# Shaping a minibinder against a phage head completion nuclease

A tryptophan on one of the target's helices offered a broad aromatic surface for a binder to lean against. Beside it lay polar loop residues and a set of strands bearing isoleucines, a tyrosine and a lysine. The target was the head completion nuclease of an uncultured Caudovirales phage, possibly just one domain of it, and the starting design was a 78-residue minibinder. All structures and outcomes here came from a prediction model, and real binding may differ.

Target sequence: MSHPKPRRWIPKHPEKYKGNPTNIIARSSWEIRFLNWCDNNSGIIEYSSEEVKIPYRCGTDNRIHTYYVDFLIKIENKEGSIKTYLVEVKPAQQTIPPKYPGRQTKRYITESLAFVKNQSKWKAAESYCLDRGWIFQIITEKHLFNK

Starting binder sequence: QKVSKEAGGLVEFLVLMVEIIEENADKSNSSENAAVLYMLIKMIRIALKRYKDNPSIIKKLRKAYRRAIRLYKRFLRQ

The predicted pose of the binder on its target:
Amino acid sequence: MSHPKPRRWIPKHPEKYKGNPTNIIARSSWEIRFLNWCDNNSGIIEYSSEEVKIPYRCGTDNRIHTYYVDFLIKIENKEGSIKTYLVEVKPAQQTIPPKYPGRQTKRYITESLAFVKNQSKWKAAESYCLDRGWIFQIITEKHLFNK
Amino acid sequence: QKVSKEAGGLVEFLVLMVEIIEENADKSNSSENAAVLYMLIKMIRIALKRYKDNPSIIKKLRKAYRRAIRLYKRFLRQ
Repeated sequence: MSHPKPRRWIPKHPEKYKGNPTNIIARSSWEIRFLNWCDNNSGIIEYSSEEVKIPYRCGTDNRIHTYYVDFLIKIENKEGSIKTYLVEVKPAQQTIPPKYPGRQTKRYITESLAFVKNQSKWKAAESYCLDRGWIFQIITEKHLFNK
Repeated sequence: QKVSKEAGGLVEFLVLMVEIIEENADKSNSSENAAVLYMLIKMIRIALKRYKDNPSIIKKLRKAYRRAIRLYKRFLRQ
């Protein structure tokens, strides 16, 4: 019934954090574990939460909006190669068009608008990453929760 | 080409994430590692089904899967 309470999260290694380390909000126990992992793993040389801002033209209203990407992680492997990922966590249902239920319900309309908005955001994020040599990666709840 | 490119990028991400967990296993919290590995294992299982007709991708995914499972079992025992 209730949503998990947002919690202020504080890095032990604020020098690894790209952005303002005093205003980080975690919204789930998984996010806390992921942020702790980024902070403690030396292969993660930089990371941020909701700090990268990407302007996009939203297909629902044709206006410019700002997309705050869930995470940025910069990874260095043992050979010294560096890769930067923007990571978005999103319900799997929102990654595909909603199924039409036979009539225009409020639920179907809401889900359709969310799908269009997400597609607009993710297209902009792919371009943003391509321009920088970064990779955009989507993760769904099927990857995070099963049971 | 679009599907192949997308699969290649996902495989790179999965392999790299498993690699840095293993490389930093002694310096990281076992519970935190297990949580991230659980996510990675699920992603690999879904990808194995999605790309079953691509032998090159499947080979890389199976290798990453075995490595991730071994690490996951290690961290659950700690």

The binder's first helix ran from the target's strands across to that tryptophan, W37, while its second helix met target W30, R33 and I139. Substitutions always refer to the binder, and each mutant was built on and compared with the current lead, the best design up to that point.

## Mutant 1: L10I, E19S, E32R, K42V

Together, L10I, E19S, E32R and K42V were predicted to be severely damaging. Binder E32 had rested against target N36 and hydrogen-bonded to N40, while the other positions had been peripheral. An arginine at 32 might have been repelled by target R33, but the model could not place this mutant reliably, so the cause stayed open.

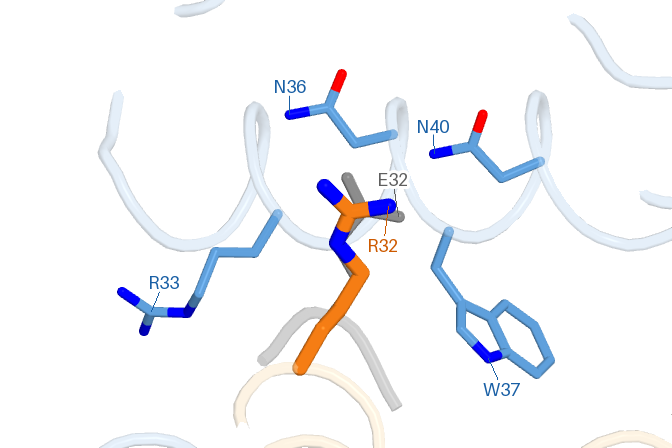
E32R near target R33, N36, W37 and N40, with the old side chain gray, the new one orange and target residues blue. Only one of the repeated predictions is pictured each time, with dashes for its possible hydrogen bonds; the text goes by what most predictions agree on, which may be fewer bonds.

## Mutant 2: E19L, N24W, M39V, K42R

The mutant carrying E19L, N24W, M39V and K42R was expected to be a much weaker binder. Binder N24 had hydrogen-bonded to target N41 and S42, whereas the tryptophan lay against S42, G43 and K78 and bonded to the E76 backbone. The shorter V39 no longer reached target I139. Binder E12 also lost its salt bridge to target K83, and binder I20 left target W37 and I44, suggesting that the first helix had been disturbed.

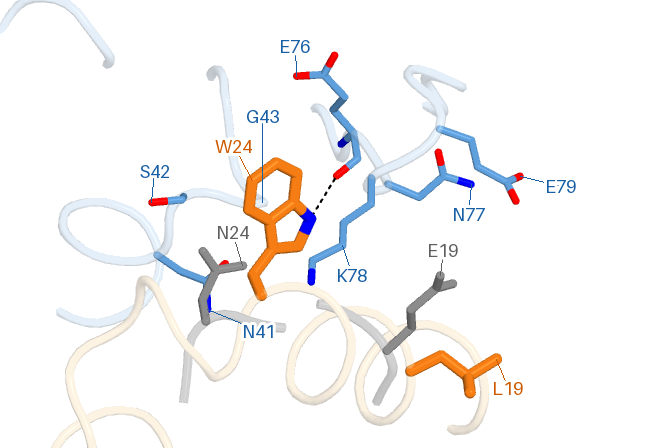
N24W and E19L beside target N41, S42, G43, E76, K78 and E79.

## Mutant 3: L10I, E23A

Pairing L10I with E23A was predicted to be damaging. Either side chain at 10 only grazed target Q137, while alanine at 23 gave up the glutamate's contact with target K78. That loss could have mattered, as could isoleucine's poorer fit to a helix. The starting design remained the lead.

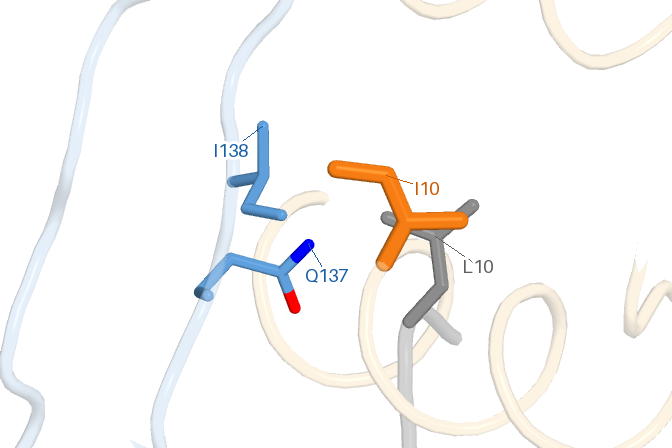
L10I next to target Q137 and I138.

## Mutant 4: A35Q, K42S

With A35Q and K42S, predicted binding became far weaker. Binder A35 had sat against target R33, and binder K42 had brushed target K142 and H143. Glutamine may have been too large for the alanine's space, though no dependable complex emerged to show this.

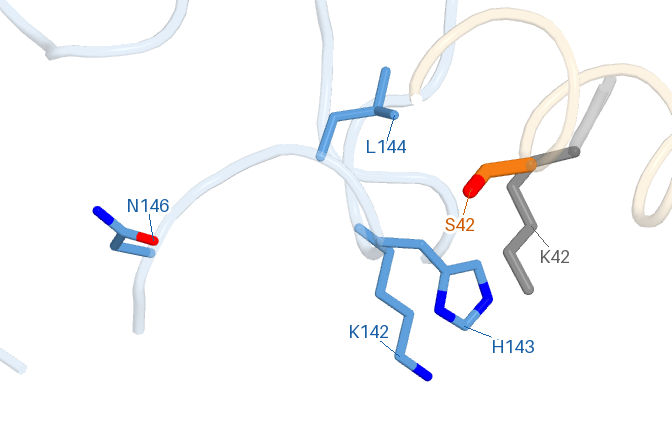
K42S near target K142, H143, L144 and N146.

## Mutant 5: L16D

The single substitution L16D was predicted to be advantageous. Leucine had nestled against target I75, K83 and Y85. Aspartate kept those neighbors while adding a salt bridge to K83 and a hydrogen bond to Y85. A spot that looked hydrophobic thus seemed to prefer a side chain that could also satisfy the lysine's charge and the tyrosine's hydroxyl. This mutant became the current lead.

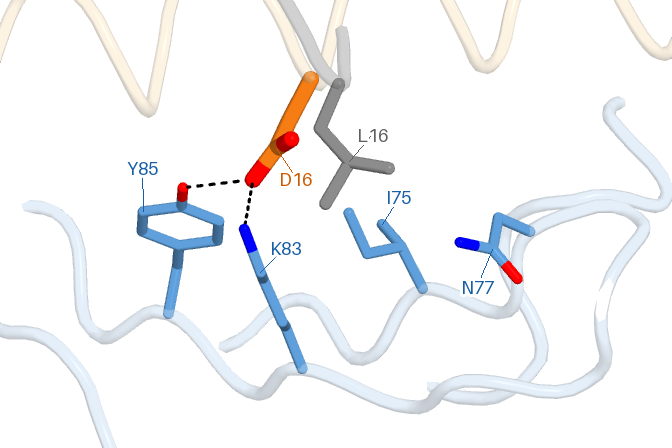
L16D among target I75, N77, K83 and Y85.

## Mutant 6: N33G

N33G was expected to give a weaker binder. The asparagine, on the binder's second helix, had hydrogen-bonded to target W37, and glycine made no lasting contact. Losing that bond probably contributed, along with glycine's tendency to loosen helices. The asparagine stayed.

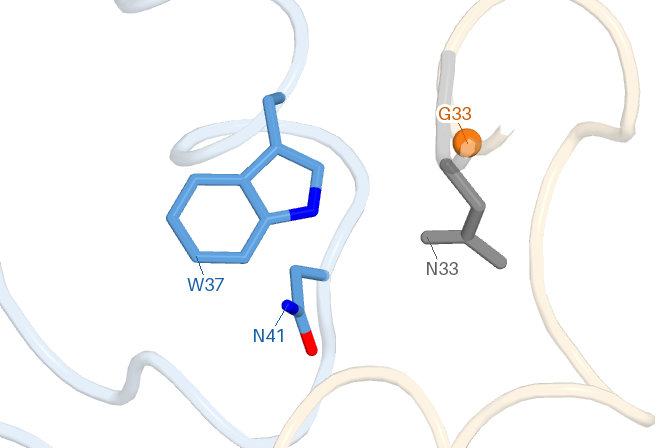
N33G beside target W37 and N41.

## Mutant 7: D16N, K27L, E32Q, K42Y

Combining D16N, K27L, E32Q and K42Y was predicted to be highly damaging. Neutral N16 still hydrogen-bonded to target Y85 but lost the K83 salt bridge and the contact with I75. Y42 gave up the lysine's bond to the target N146 backbone, and the whole binder shifted. The result fitted a need for negative charge at 16 without isolating it.

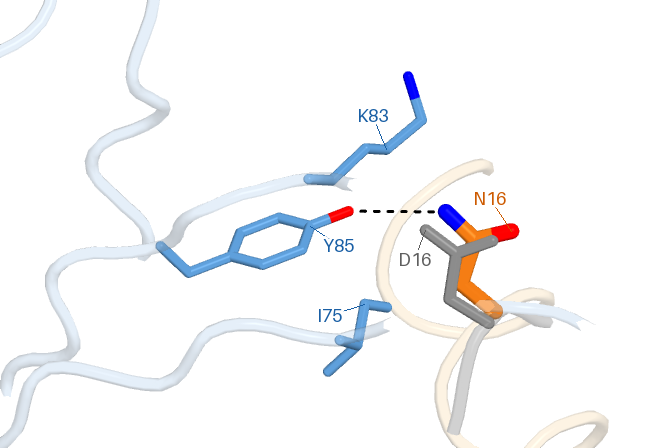
D16N facing target I75, K83 and Y85.

## Mutant 8: G9I, F13V

G9I with F13V produced what was expected to be a far weaker binder. Binder F13 had spread across target Y85, Q137 and I139, while G9 had only just reached Q137. Valine could hardly cover the same surface, and both new residues were beta-branched, which helices disfavor. These remained guesses, as the mutant's placement was too uncertain to read.

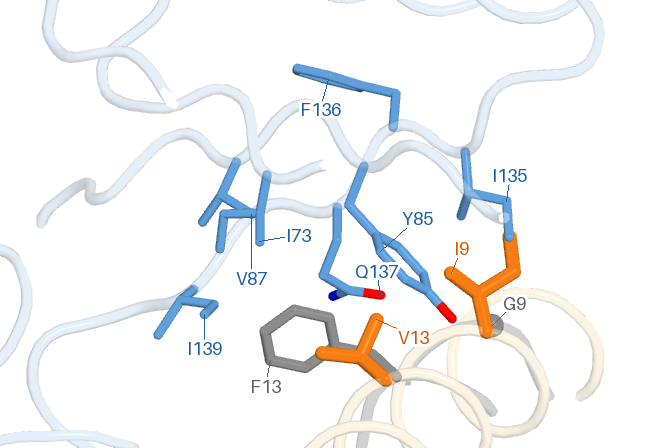
F13V and G9I over target Y85, V87, I135, F136, Q137 and I139.

## Mutant 9: G9Q, I20L

The pair G9Q and I20L was predicted to be advantageous. Where glycine had offered almost nothing, glutamine lay on target I135 and hydrogen-bonded to Q137 and the F136 backbone, a natural role for an amide beside a strand. Leucine at 20 kept the isoleucine's contacts with target W37, G43 and I75 and also reached I44. Either could have helped, and both entered the current lead.

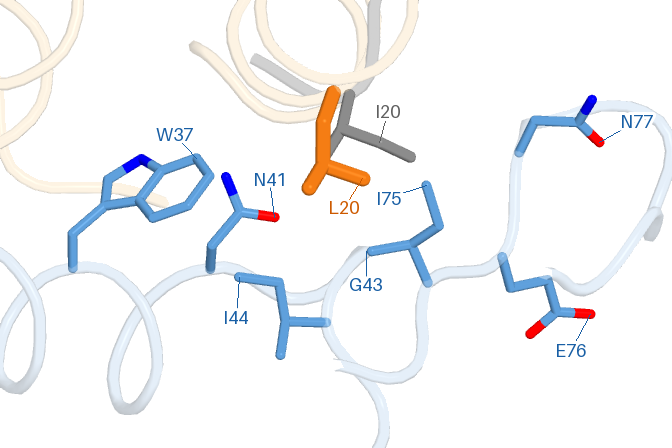
I20L amid target W37, N41, G43, I44 and I75.

## Mutant 10: S31K

S31K was predicted to be tolerated, with essentially no change. Neither serine nor lysine at this second-helix position held a contact with the target, which probably explained the indifference. The lead kept its serine.

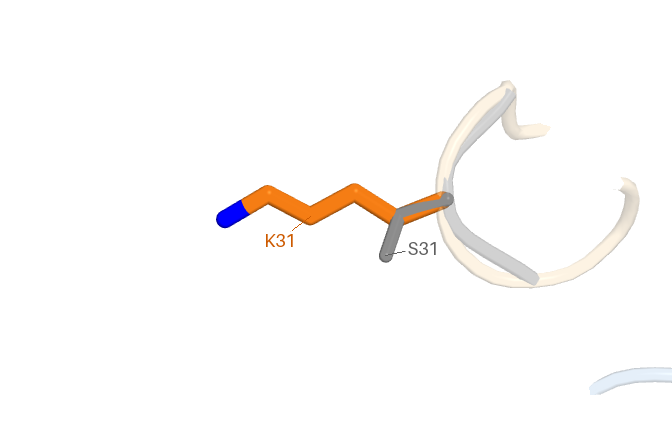
S31K, with no target residue close enough to be drawn.

## Mutant 11: F13L, N24R

Introducing F13L and N24R was predicted to be very damaging. Leucine kept most of the phenylalanine's partners but missed target V87, and nearby binder Q9 lost its hydrogen bonds to the strand. Arginine at 24 abandoned target N41 and S42 and bonded to the E76 backbone, much as tryptophan had. This hinted that the loop suited a compact polar residue, although F13L could have shared the blame.

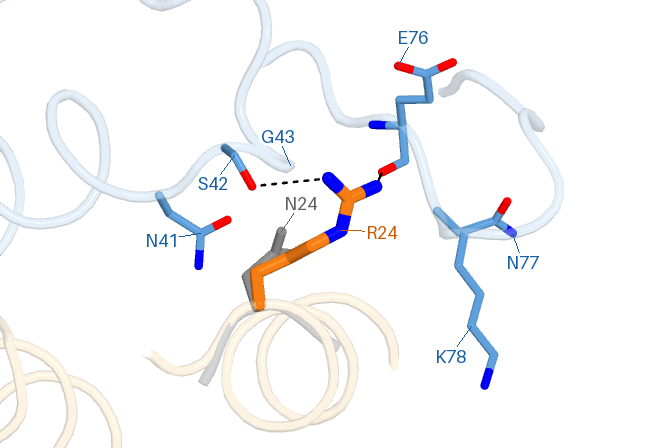
N24R alongside target N41, S42, G43, E76, N77 and K78.

## Mutant 12: M17L, S31K

The mutant with M17L and S31K was expected to be a stronger binder. Methionine had pressed against target W37, I73 and I75, yet leucine only skimmed W37 and I73, and K31 again had no steady partner. Since S31K alone had been neutral on the same lead, M17L was the likelier cause, though the contacts did not explain why. Both were carried forward.

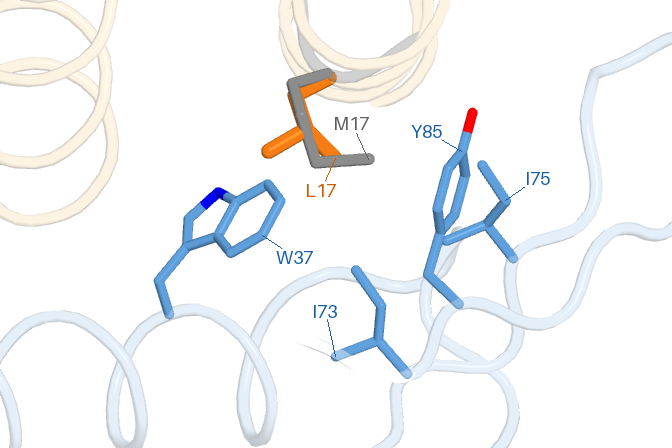
M17L near target W37, I73, I75 and Y85.

## Mutant 13: N29S, E32D, M39I, I46S

As a group, N29S, E32D, M39I and I46S were predicted to be advantageous. The shorter acid at 32 traded contact with target N40 for a salt bridge to R33, which binder K31 now also touched despite their like charges. Isoleucine at 39 kept target W30 and L144 and added E141 and H143. Binder S29 made no stable contact, and S46 was marginal. The gain plausibly came from 32 and 39, but none was tested alone, and all four joined the current lead.

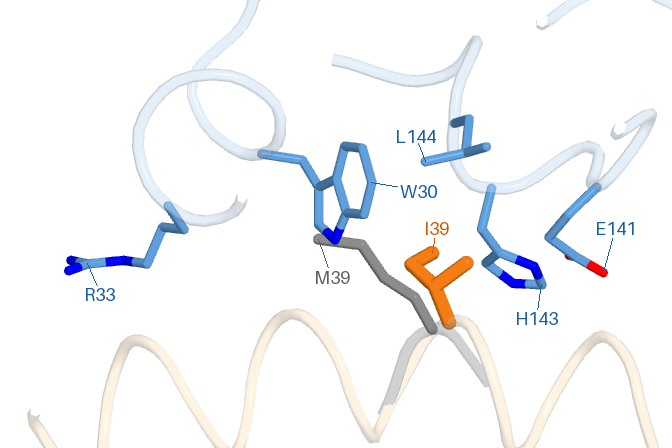
M39I among target W30, R33, E141, H143 and L144.

## Mutant 14: F13M, L20Y

A much weaker binder was expected from F13M with L20Y. Binder F13 had covered target Y85, V87, Q137 and I139, and L20 had fitted between target W37, G43, I44 and I75. The model found no convincing arrangement for the mutant. Methionine lacked the flat ring, and tyrosine may have overfilled the leucine's space.

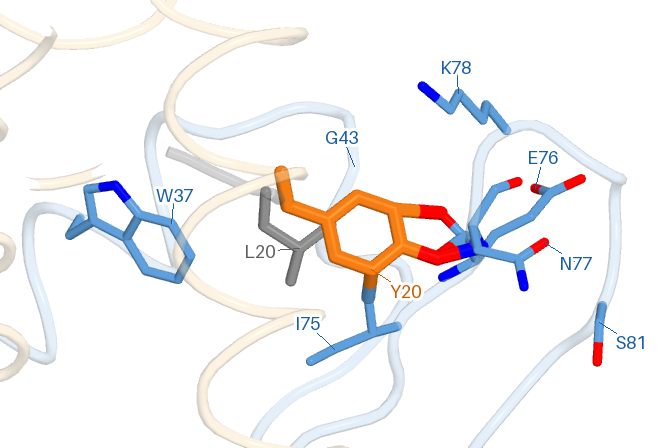
L20Y near target W37, G43, I75, E76, N77 and K78.

## Mutant 15: E23A

On its own, E23A was predicted to be tolerated, leaving the design about level. Alanine again lost the contact with target K78, which therefore seemed dispensable. This cast suspicion on L10I in mutant 3, although the lead had changed since then. E23 was retained.

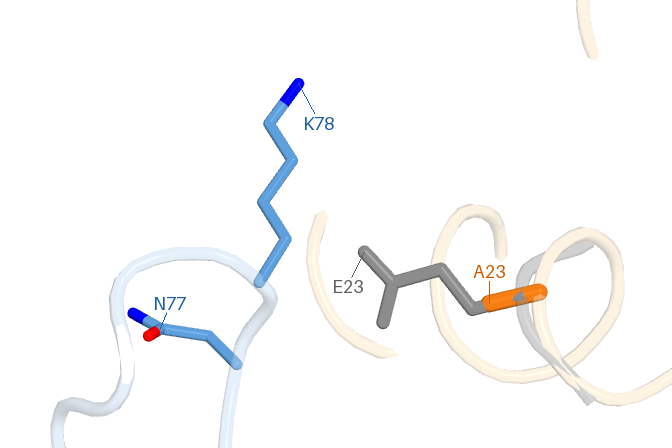
E23A beside target N77 and K78.

## Mutant 16: F13N, S28V

F13N together with S28V was predicted to be damaging. Asparagine stayed against target Y85 and hydrogen-bonded to K83 but left V87, Q137 and I139, and binder Q9 lost its hold on the strand. Valine in the binder's loop settled against target W37, N40 and N41, which serine had only grazed. Those gains apparently could not offset the losses on the strands.

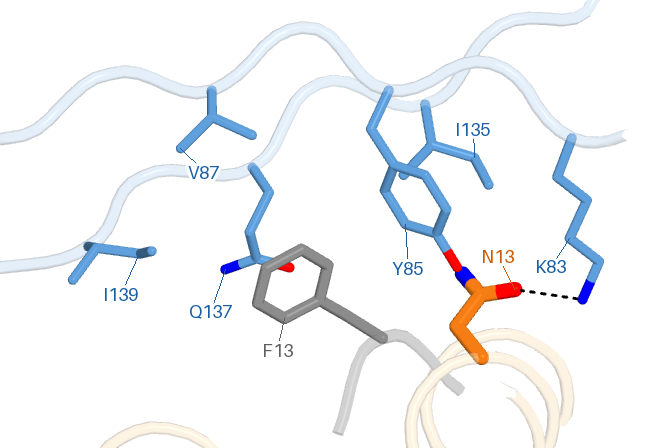
F13N near target K83, Y85, V87, I135, Q137 and I139.

## Mutant 17: L17A, L20W

Making both L17A and L20W was predicted to be severely damaging. Binder L17 had lightly touched target W37 and I73, while L20 had been lodged between target W37, G43, I44 and I75. No trustworthy complex was obtained. As with tyrosine, a large ring at 20 may not have fitted, but a cavity left by A17 was also possible.

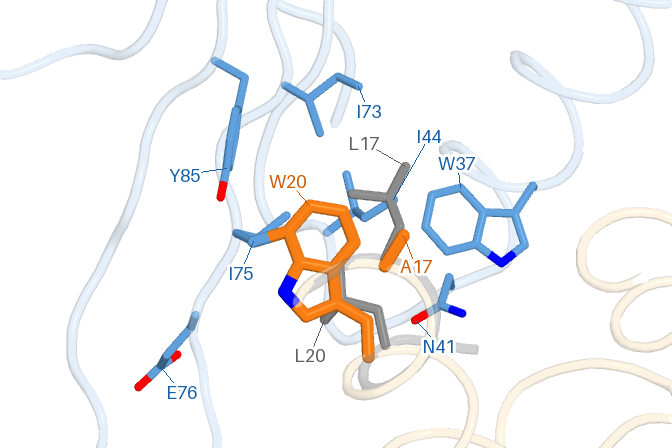
L20W and L17A around target W37, N41, I44, I73, I75 and Y85.

## The final design

Mutant 13 was the best overall, carrying G9Q, L16D, M17L, I20L, N29S, S31K, E32D, M39I and I46S. Its interface was modelled with confidence, and it was expected to be a far stronger binder than the starting design.

Final binder sequence: QKVSKEAGQLVEFLVDLVELIEENADKSSSKDNAAVLYILIKMIRSALKRYKDNPSIIKKLRKAYRRAIRLYKRFLRQ

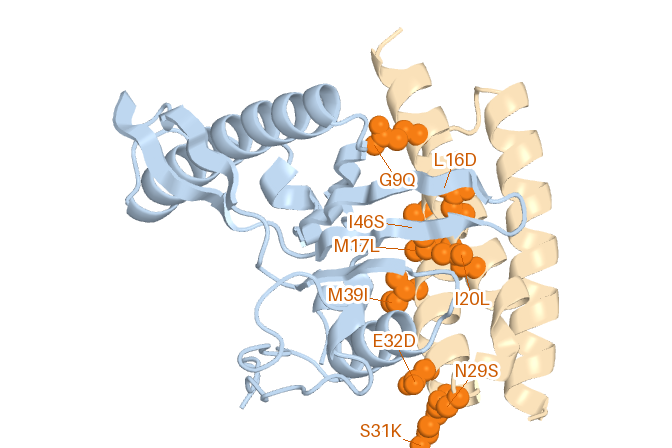
The final complex, with the target pale blue, the binder pale orange and side chains that differ from the start shown as orange spheres.

## What this target wants from a binder

On the binder's first helix, the predictions favored phenylalanine at 13, spanning target Y85, V87, Q137 and I139, and a medium aliphatic residue such as leucine at 20, against target W37, I44 and I75. The clearest single gain was aspartate at 16, pairing with target K83 and Y85 while binder E12 also engaged K83. Favored designs also had glutamine at 9 bonding to the target's strand, leucine at 17, and asparagine at 24 meeting target N41 and S42.

On the second helix, the predictions favored keeping asparagine at 33 near target W37. The best design also placed aspartate at 32 and a small alanine at 35 against target R33, valine at 36 on target F34 and W37, and isoleucine at 39 between target W30 and L144. Binder positions 23 and 31 seemed more forgiving.

The predictions disfavored glycine at 33 and mutants that replaced F13, put large aromatics at 20, placed long or bulky side chains at 24, or removed the acid at 16 or 32. Apart from N33G, these warnings came from combined substitutions, so they were less certain for any one position.